# Substitutions in a minibinder against an Alteromonadaceae STAS domain protein

The starting design was a 93-residue minibinder that laid its first two helices, and the loop between them, against a largely helical face of a STAS domain protein from Alteromonadaceae. All structures and binding outcomes described here were computed rather than measured.

Target sequence: MQAELELREKQLTLVVKGDLDQLTLKNDYWASTNDGAKKQLAEASSLVVCLNDVERADSAGLAWLINLKRDLKQRNVSVSIHHSPKKLIELAKLSNADSFLK

Starting binder sequence: SFEKLIKKNFKESGSAITFLYQVILLLSRLFEDEETSDIAVNLFRRAVKKYVEIIKDNKDAKREFKKIVKKFLKKNKKYFKEEDFKIILKLFD

The predicted pose of the binder on its target:
């Protein structure tokens, strides 16, 4: 799994690629991201997380996204999640967590 | 694929323990926060369900995984209601 910050049309965007699951995820995003990315995020007011290139996601992937959103909210960065895979949306609904994918 | 990797790791000793620890590490903060604790229980149950579905044809694997899940539930019973125990353990039937 790769997650890289890009500036897309003046919007700071986290582009996530590959599998977002228990096999690829070791730590929460904020804990694992580098100081350069943390500085960019500290100066931003919003982040788009783009999941268009995510192939698979499971319970661990959803947990990672929830913690990402909470960590950035604590730092005054509002997060919106775009292009969630259909199976991730279904998992979130079944787990009463679908509000975290908005 | 995830299913392919799980099947391979299960044939190797300790795959059920590795699976459970990785799930717990990623869900730990959700369990500890009252706002997300019920979400964490739901996600844990679905992770257990998925793994049981992958190994359903292997009786020894199911028995081993059930022991590990039981141990986790007992050690962490403060996060789980009695009904959660019943629902999760019934996944092995």
């Amino acid at each position: 799994m790769q997650a890289e910050l890009e500036l897309r049309e003046k919007q700071l965007t986290l582009v996530v690629k590959g599998d977002l699951d228990q096999l690829t995820l070791k730590n929460d995003y904020w804990a694992s991201t580098n100081d350069g990315a943390k500085k960019q995020l500290a100066e931003a007011s919003s982040l788009v997380v783009c999941l268009n290139d995510v192939e698979r996601a499971d319970s661990a992937g959803l947990a990672w996204l929830i913690n990402l959103k909470r960590d950035l909210k604590q730092r005054n960065v509002s997060v919106s999640i775009h292009h969630s895979p259909k199976k991730l949306i279904e998992l979130a609904k079944l787990s009463n967590a679908d509000s975290f994918l908005k | 694929s995830f299913e392919k990797l799980i099947k391979k790791n299960f044939k190797e000793s300790g795959s059920a323990i590795t699976f459970l620890y990785q799930v717990i590490l990623l869900l730990s903060r959700l369990f500890e926060d009252e706002e997300t604790s019920d979400i964490a229980v739901n996600l844990f149950r679905r992770a257990v369900k998925k793994y049981v579905e992958i190994i359903k044809d292997n009786k020894d694997a199911k028995r081993e995984f059930k022991k590990i899940v039981k141990k986790f539930l007992k050690k962490n019973k403060k996060y789980f209601k009695e009904e959660d125990f019943k629902i999760i353990l019934k996944l092995f039937d």

On binder helix 1, Phe2, Leu5 and Phe19 met the target loop at Gln22 and Leu23. Binder Leu26 rested on target Leu25 and Ala60, and binder Leu30 on target Ala63 and Ile66. Salt bridges joined binder Arg29 to target Asp28 and Asp71, and binder Asp33 to target Arg70. From helix 2, the binder's Ile39, Asn42, Leu43 and Arg46 covered a mostly nonpolar target patch that included Leu62, Leu91, Leu94, Ala97 and Phe100.

Each mutant was made from, and compared with, the best design so far, called the template. All substitutions were in the binder.

## Valine 23 to isoleucine

Changing valine 23 to isoleucine in helix 1 was predicted to boost binding. Valine had only grazed target Gln22, whereas isoleucine settled against target Ser59 and Ala60. Its extra carbon probably filled a small gap, and this mutant became the template.

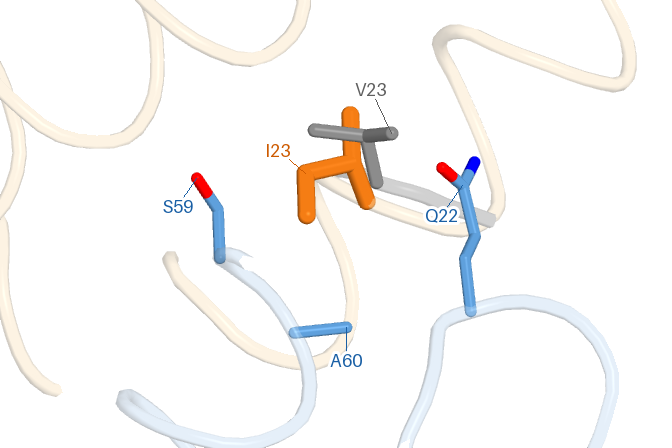
Valine 23 (gray) to isoleucine (orange), with target Gln22, Ser59 and Ala60 in blue. Here and below, any dashes link polar atoms that lie close in one sampled model; the text follows the consensus of the predictions, so the two can differ.

## Leucine 43 to tyrosine

Computed binding went down sharply on changing leucine 43 to tyrosine. In helix 2, leucine had nestled among target Ser59, Leu62, Leu91 and Ser95, with its backbone hydrogen-bonded to Ser59. The mutant could not be placed reliably on the target, suggesting that this site had no room for a bulky ring with a polar tip.

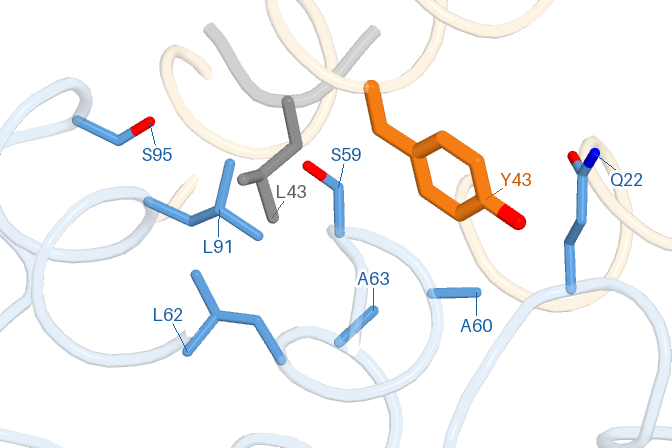
Leucine 43 to tyrosine, among target Ser59, Leu62, Leu91 and Ser95.

## Leucine 30 to histidine and aspartate 33 to arginine

Together, leucine 30 to histidine and aspartate 33 to arginine were predicted to be strongly deleterious. No dependable binding arrangement emerged. Histidine brought polarity to the helix 1 position that had covered target Ala63 and Ile66, while arginine reversed the loop charge that had paired with target Arg70. Either could have been responsible.

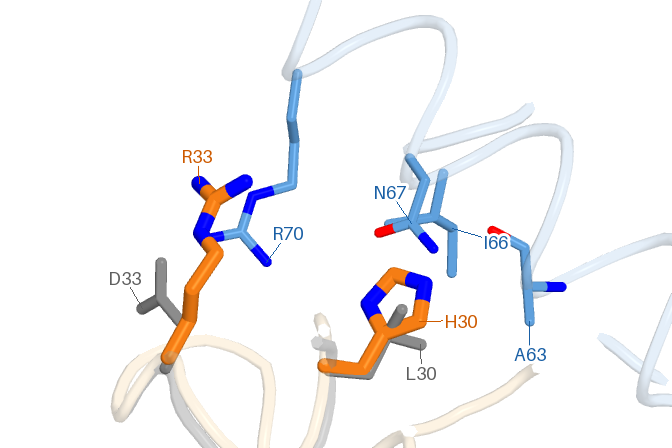
Leucine 30 to histidine and aspartate 33 to arginine, overlaid on the template's pose beside target Ala63, Ile66 and Arg70.

## Leucine 5 to tryptophan and isoleucine 23 to aspartate

The combination of leucine 5 to tryptophan and isoleucine 23 to aspartate, both in helix 1, was predicted to be neutral and was not retained. Tryptophan leaned on target Leu23, which leucine had scarcely reached, and binder Phe19 gained contact there too. Aspartate gave up the packing against target Ser59 and Ala60 and sat near the like charge of target Asp58. A gain and a penalty may have cancelled.

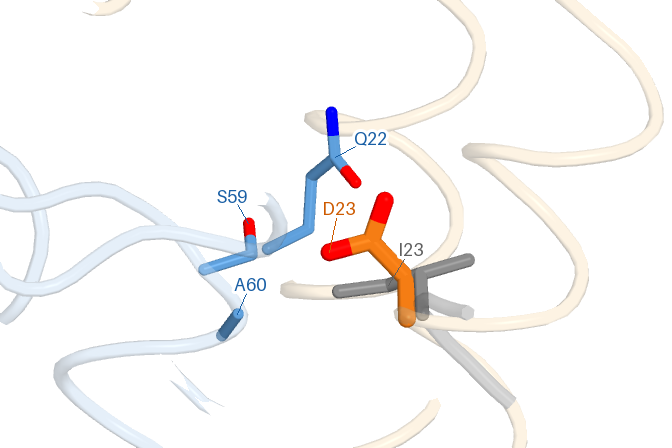
Isoleucine 23 to aspartate, with target Gln22, Ser59 and Ala60.

## Phenylalanine 2 to tyrosine and alanine 47 to glutamine

Changing phenylalanine 2 to tyrosine and alanine 47 to glutamine left computed binding about level, so the template stood. In helix 1, phenylalanine had touched target Gln22 and Leu23; tyrosine met target Asp21, Leu23 and Arg56 and hydrogen-bonded to Asp58. In helix 2, glutamine replaced a marginal contact at target Ser59 with hydrogen bonds to target Gln22, Asp58 and Ser59. These bonds may merely have repaid the cost of displacing water.

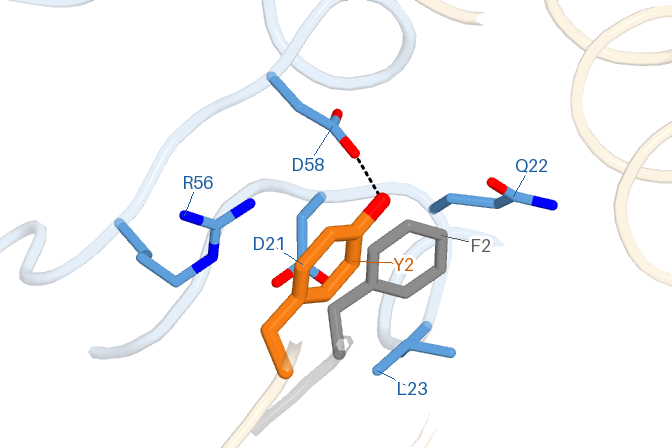
Phenylalanine 2 to tyrosine, with target Asp21, Leu23, Arg56 and Asp58.

## Asparagine 42 to leucine and leucine 43 to threonine

The helix 2 mutant carrying asparagine 42 to leucine and leucine 43 to threonine was predicted to bind much more weakly. Leu42 traded a hydrogen bond to the backbone of target Ser95 for packing against target Leu94 and Ser95. Thr43 kept target Ser59 but lost Leu62, Leu91 and Ser95. An underfilled nonpolar site was a plausible cause, although this mutant alone could not separate the substitutions.

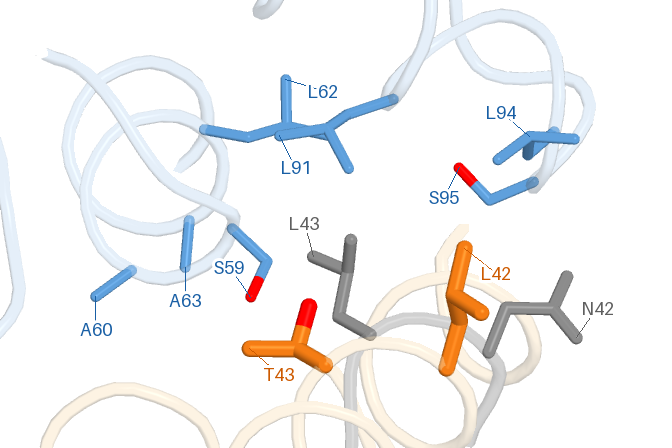
Asparagine 42 to leucine and leucine 43 to threonine, with target Ser59, Leu62, Leu91, Leu94 and Ser95.

## Asparagine 42 to leucine

On its own, asparagine 42 to leucine was predicted to be beneficial, and it was carried forward. Leucine gave up the hydrogen bond but lay against target Ser95 and Asn96, and binder Ile39 also reached target Asn96. Packing apparently outweighed the polar bond. This result pointed to Thr43 as the liability in the preceding mutant.

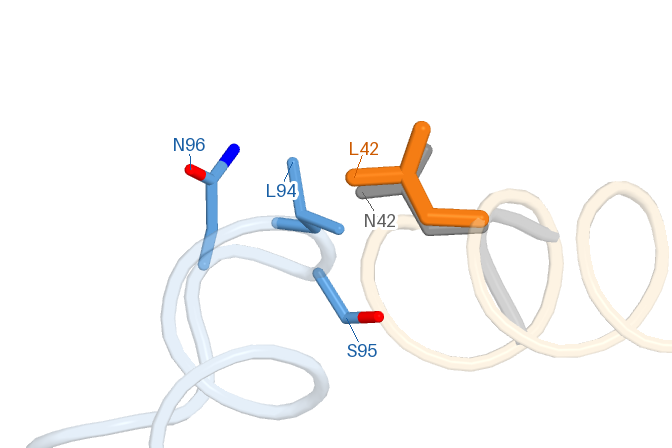
Asparagine 42 to leucine, with target Leu94, Ser95 and Asn96.

## Arginine 29 to valine

The helix 1 substitution of arginine 29 to valine was predicted to diminish binding greatly. Arginine had bridged target Asp28 and Asp71 while lying along Asn67, and without it the binder's placement became uncertain. Valine offered neither the reach nor the positive charge that this acidic site seemed to require.

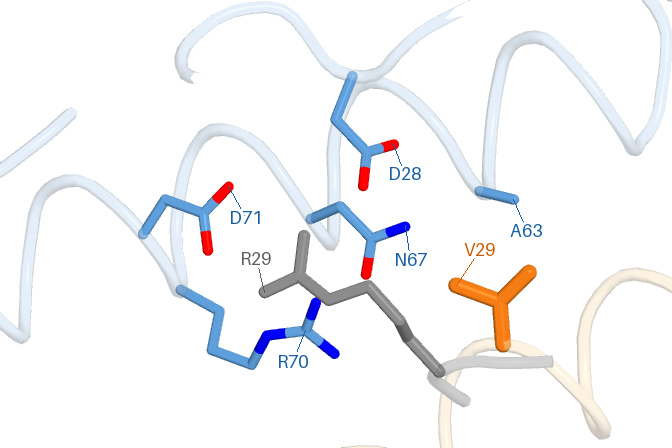
Arginine 29 to valine, with target Asp28, Asn67 and Asp71.

## Isoleucine 39 to leucine

With isoleucine 39 to leucine in helix 2, computed binding went down steeply. Isoleucine had contacted target Asn96, Ala97 and Phe100. Leucine instead met target Ser95 and Ala97, and binder Leu43 lost its contact with target Ser95. Moving the side chain's branch point may thus have disturbed neighboring packing, despite the unchanged size.

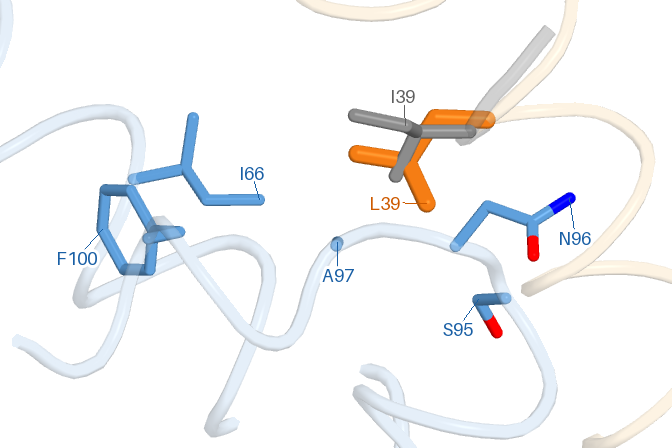
Isoleucine 39 to leucine, with target Ser95, Asn96, Ala97 and Phe100.

## Leucine 27 to isoleucine and arginine 29 to alanine

Pairing leucine 27 to isoleucine with arginine 29 to alanine in helix 1 was predicted to be highly deleterious. The complex could not be modelled with confidence. Leu27 had only brushed target Ala63, so removing the salt bridges to target Asp28 and Asp71 was the more obvious explanation, though Ile27 may have contributed.

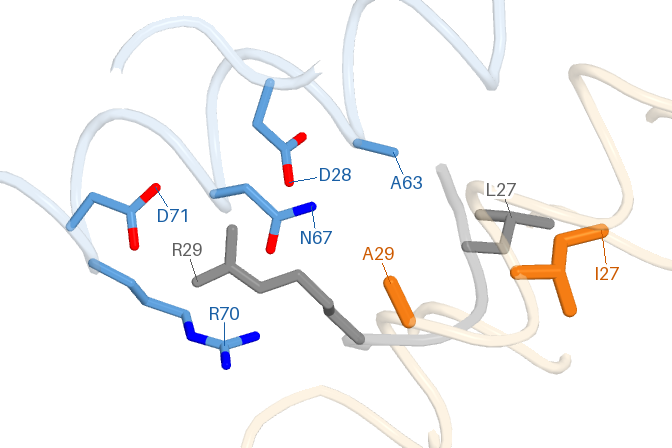
Leucine 27 to isoleucine and arginine 29 to alanine, overlaid on the template's pose near target Asp28, Ala63 and Asp71.

## Arginine 29 to serine

The arginine 29 to serine mutant was predicted to bind more weakly. Serine hydrogen-bonded to target Asn67 but could not replace the salt bridges to target Asp28 and Asp71. That remaining polar contact may explain why the predicted loss was milder than with valine.

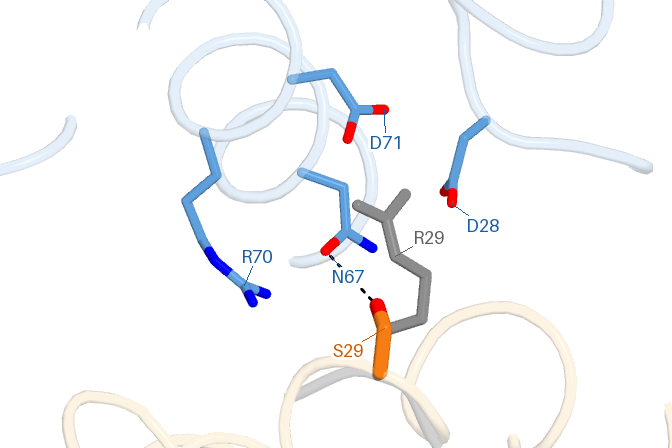
Arginine 29 to serine, with target Asp28, Asn67 and Asp71.

## Leucine 30 to tyrosine

A large drop in computed binding followed the change of leucine 30 to tyrosine. Leucine had fitted against target Ala63 and Ile66, whereas the mutant found no well-defined position. As in the earlier mutant containing histidine here, a polar ring was probably a poor match for this close, nonpolar contact between helices.

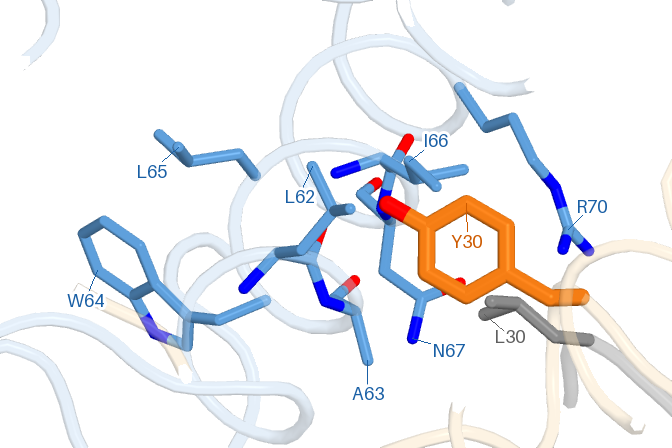
Leucine 30 to tyrosine, overlaid on the template's pose against target Ala63, Ile66 and Asn67.

## Aspartate 33 to glutamate and isoleucine 39 to valine

Aspartate 33 to glutamate with isoleucine 39 to valine was predicted to be neutral, and neither was kept. Glutamate still lay against target Arg70 but lacked the salt bridge. Valine held target Ala97 while losing Asn96 and Phe100, so those lost contacts seemed insufficient to explain the earlier leucine result. Valine branches next to the backbone, as isoleucine does, and that shape may have mattered more.

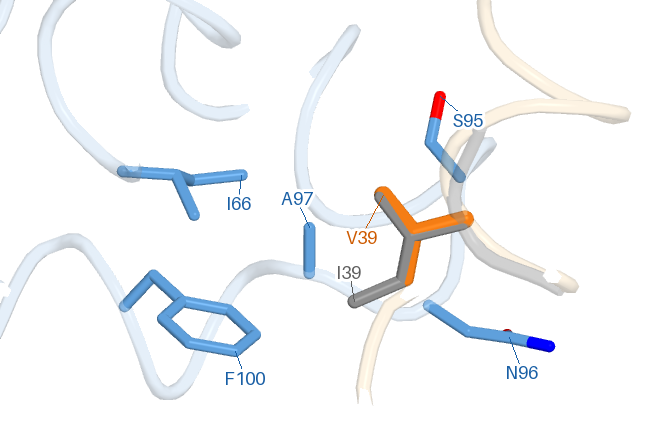
Isoleucine 39 to valine, with target Asn96, Ala97 and Phe100.

## Serine 1 to aspartate and leucine 20 to arginine

Changing serine 1 to aspartate at the amino terminus and leucine 20 to arginine in helix 1 was predicted to diminish binding severely. Serine had skimmed target Leu23 and Arg56, and leucine target Gln22; aspartate still skimmed Arg56, and arginine made no lasting contact. These changes explained little. The effect may have been indirect, since binder Phe19 lost a backbone hydrogen bond to target Gln22 and binder Ile23 left target Ser59 and Ala60.

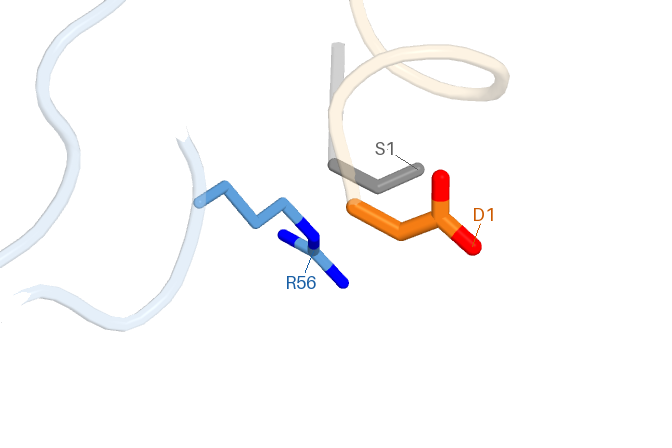
Serine 1 to aspartate, with target Arg56.

## Isoleucine 6 to lysine and arginine 46 to glutamine

Computed binding went up with isoleucine 6 to lysine and arginine 46 to glutamine, and both entered the template. Position 6, in helix 1, made no persistent target contact before or after. In helix 2, arginine had touched target Leu91, whereas glutamine touched both Leu91 and Leu94. An uncharged side chain may have suited these leucines better, but neither substitution was tested alone.

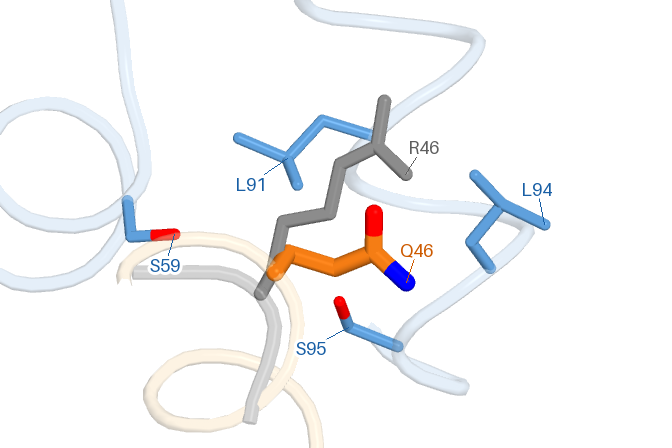
Arginine 46 to glutamine, with target Leu91 and Leu94.

## Leucine 26 to lysine and leucine 43 to isoleucine

The mutant combining leucine 26 to lysine and leucine 43 to isoleucine was predicted to bind more weakly. Lysine preserved the helix 1 contacts with target Leu25 and Ala60 and added hydrogen bonds to target Leu25 and Asn67. Isoleucine retained target Ser59 and Leu62 but lost Leu91, Ser95 and the hydrogen bond to Ser59. Poorer filling of that site was a likely cause, although partly burying lysine's charge could also have been costly.

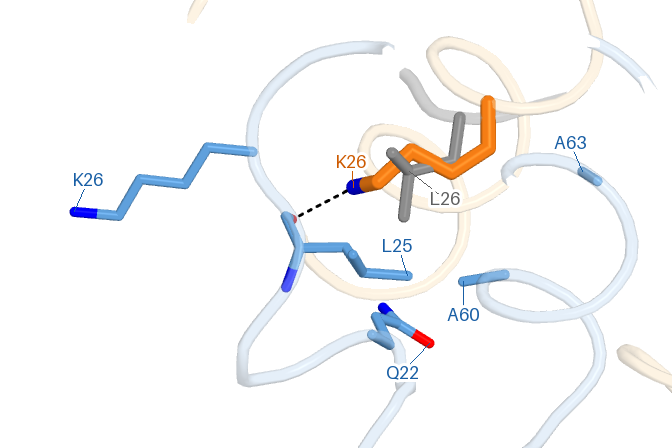
Leucine 26 to lysine, with target Leu25, Lys26 and Ala60.

## Arginine 29 to alanine and isoleucine 39 to valine

Arginine 29 to alanine together with isoleucine 39 to valine was predicted to be deleterious. Alanine lost the salt bridges to target Asp28 and Asp71 and hardly reached Asn67 and Arg70, while valine kept target Ala97 but not Phe100. Because valine had been tolerated in an earlier pair, the missing arginine was the likelier cause.

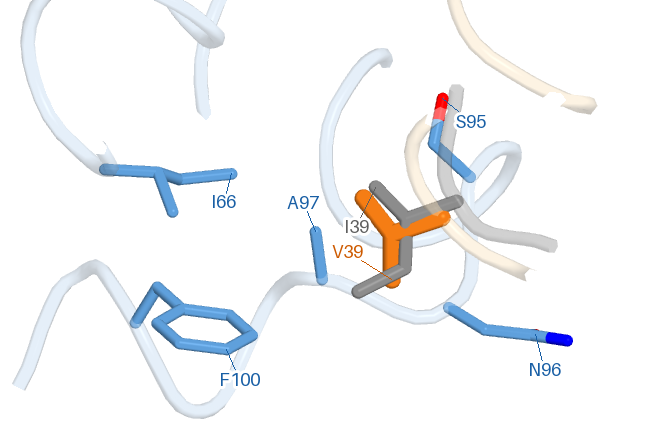
Isoleucine 39 to valine, with target Ile66, Ala97 and Phe100.

## Phenylalanine 19 to serine and glutamate 34 to proline

With phenylalanine 19 to serine and glutamate 34 to proline, the binder was predicted to bind more tightly, and both were kept. In helix 1, serine maintained the contact with target Gln22 and added a hydrogen bond to it. The binder's own Gln22 and Tyr51 also engaged that target residue. Proline, like glutamate, stayed off the target but may have stiffened the loop. The individual contributions remained unresolved.

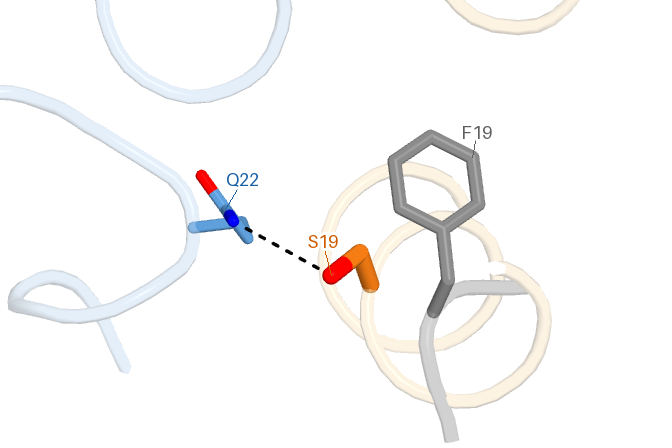
Phenylalanine 19 to serine, with target Gln22.

## The final design and what the predictions favored

This last mutant was the best overall, with a confidently modelled interface, and was predicted to bind far more tightly than the starting design. It had acquired Lys6, Ser19, Ile23, Pro34, Leu42 and Gln46.

Final binder sequence: SFEKLKKKNFKESGSAITSLYQIILLLSRLFEDPETSDIAVLLFRQAVKKYVEIIKDNKDAKREFKKIVKKFLKKNKKYFKEEDFKIILKLFD

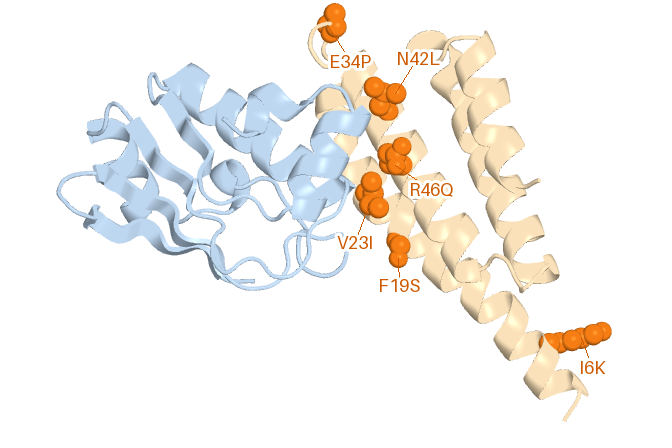
The final complex, with the target in pale blue, the binder in pale orange and side chains that differ from the start as orange spheres.

The predictions favored closely fitted aliphatic side chains beside a charged anchor. Binder Arg29 supplied a long, positive side chain for target Asp28 and Asp71, and computed binding fell in every mutant lacking it. Leucine was preferred at binder position 30, against target Ala63 and Ile66, and at position 43, among target Ser59, Leu62, Leu91 and Ser95. Binder position 39 suited isoleucine and appeared to tolerate valine.

Around this core, the predictions favored binder Ile23 near target Ser59 and binder Leu42 over target Ser95 and Asn96. Uncharged polar residues at binder positions 19 and 46 were also favored, although only as parts of pairs. The changes to avoid in the binder were polar rings at 30 or 43, leucine at 39, short uncharged residues at 29, and probably threonine or isoleucine at 43. Added hydrogen bonds did not reliably raise computed binding, and in no mutant did they make up for losing the binder's Arg29 or Leu43.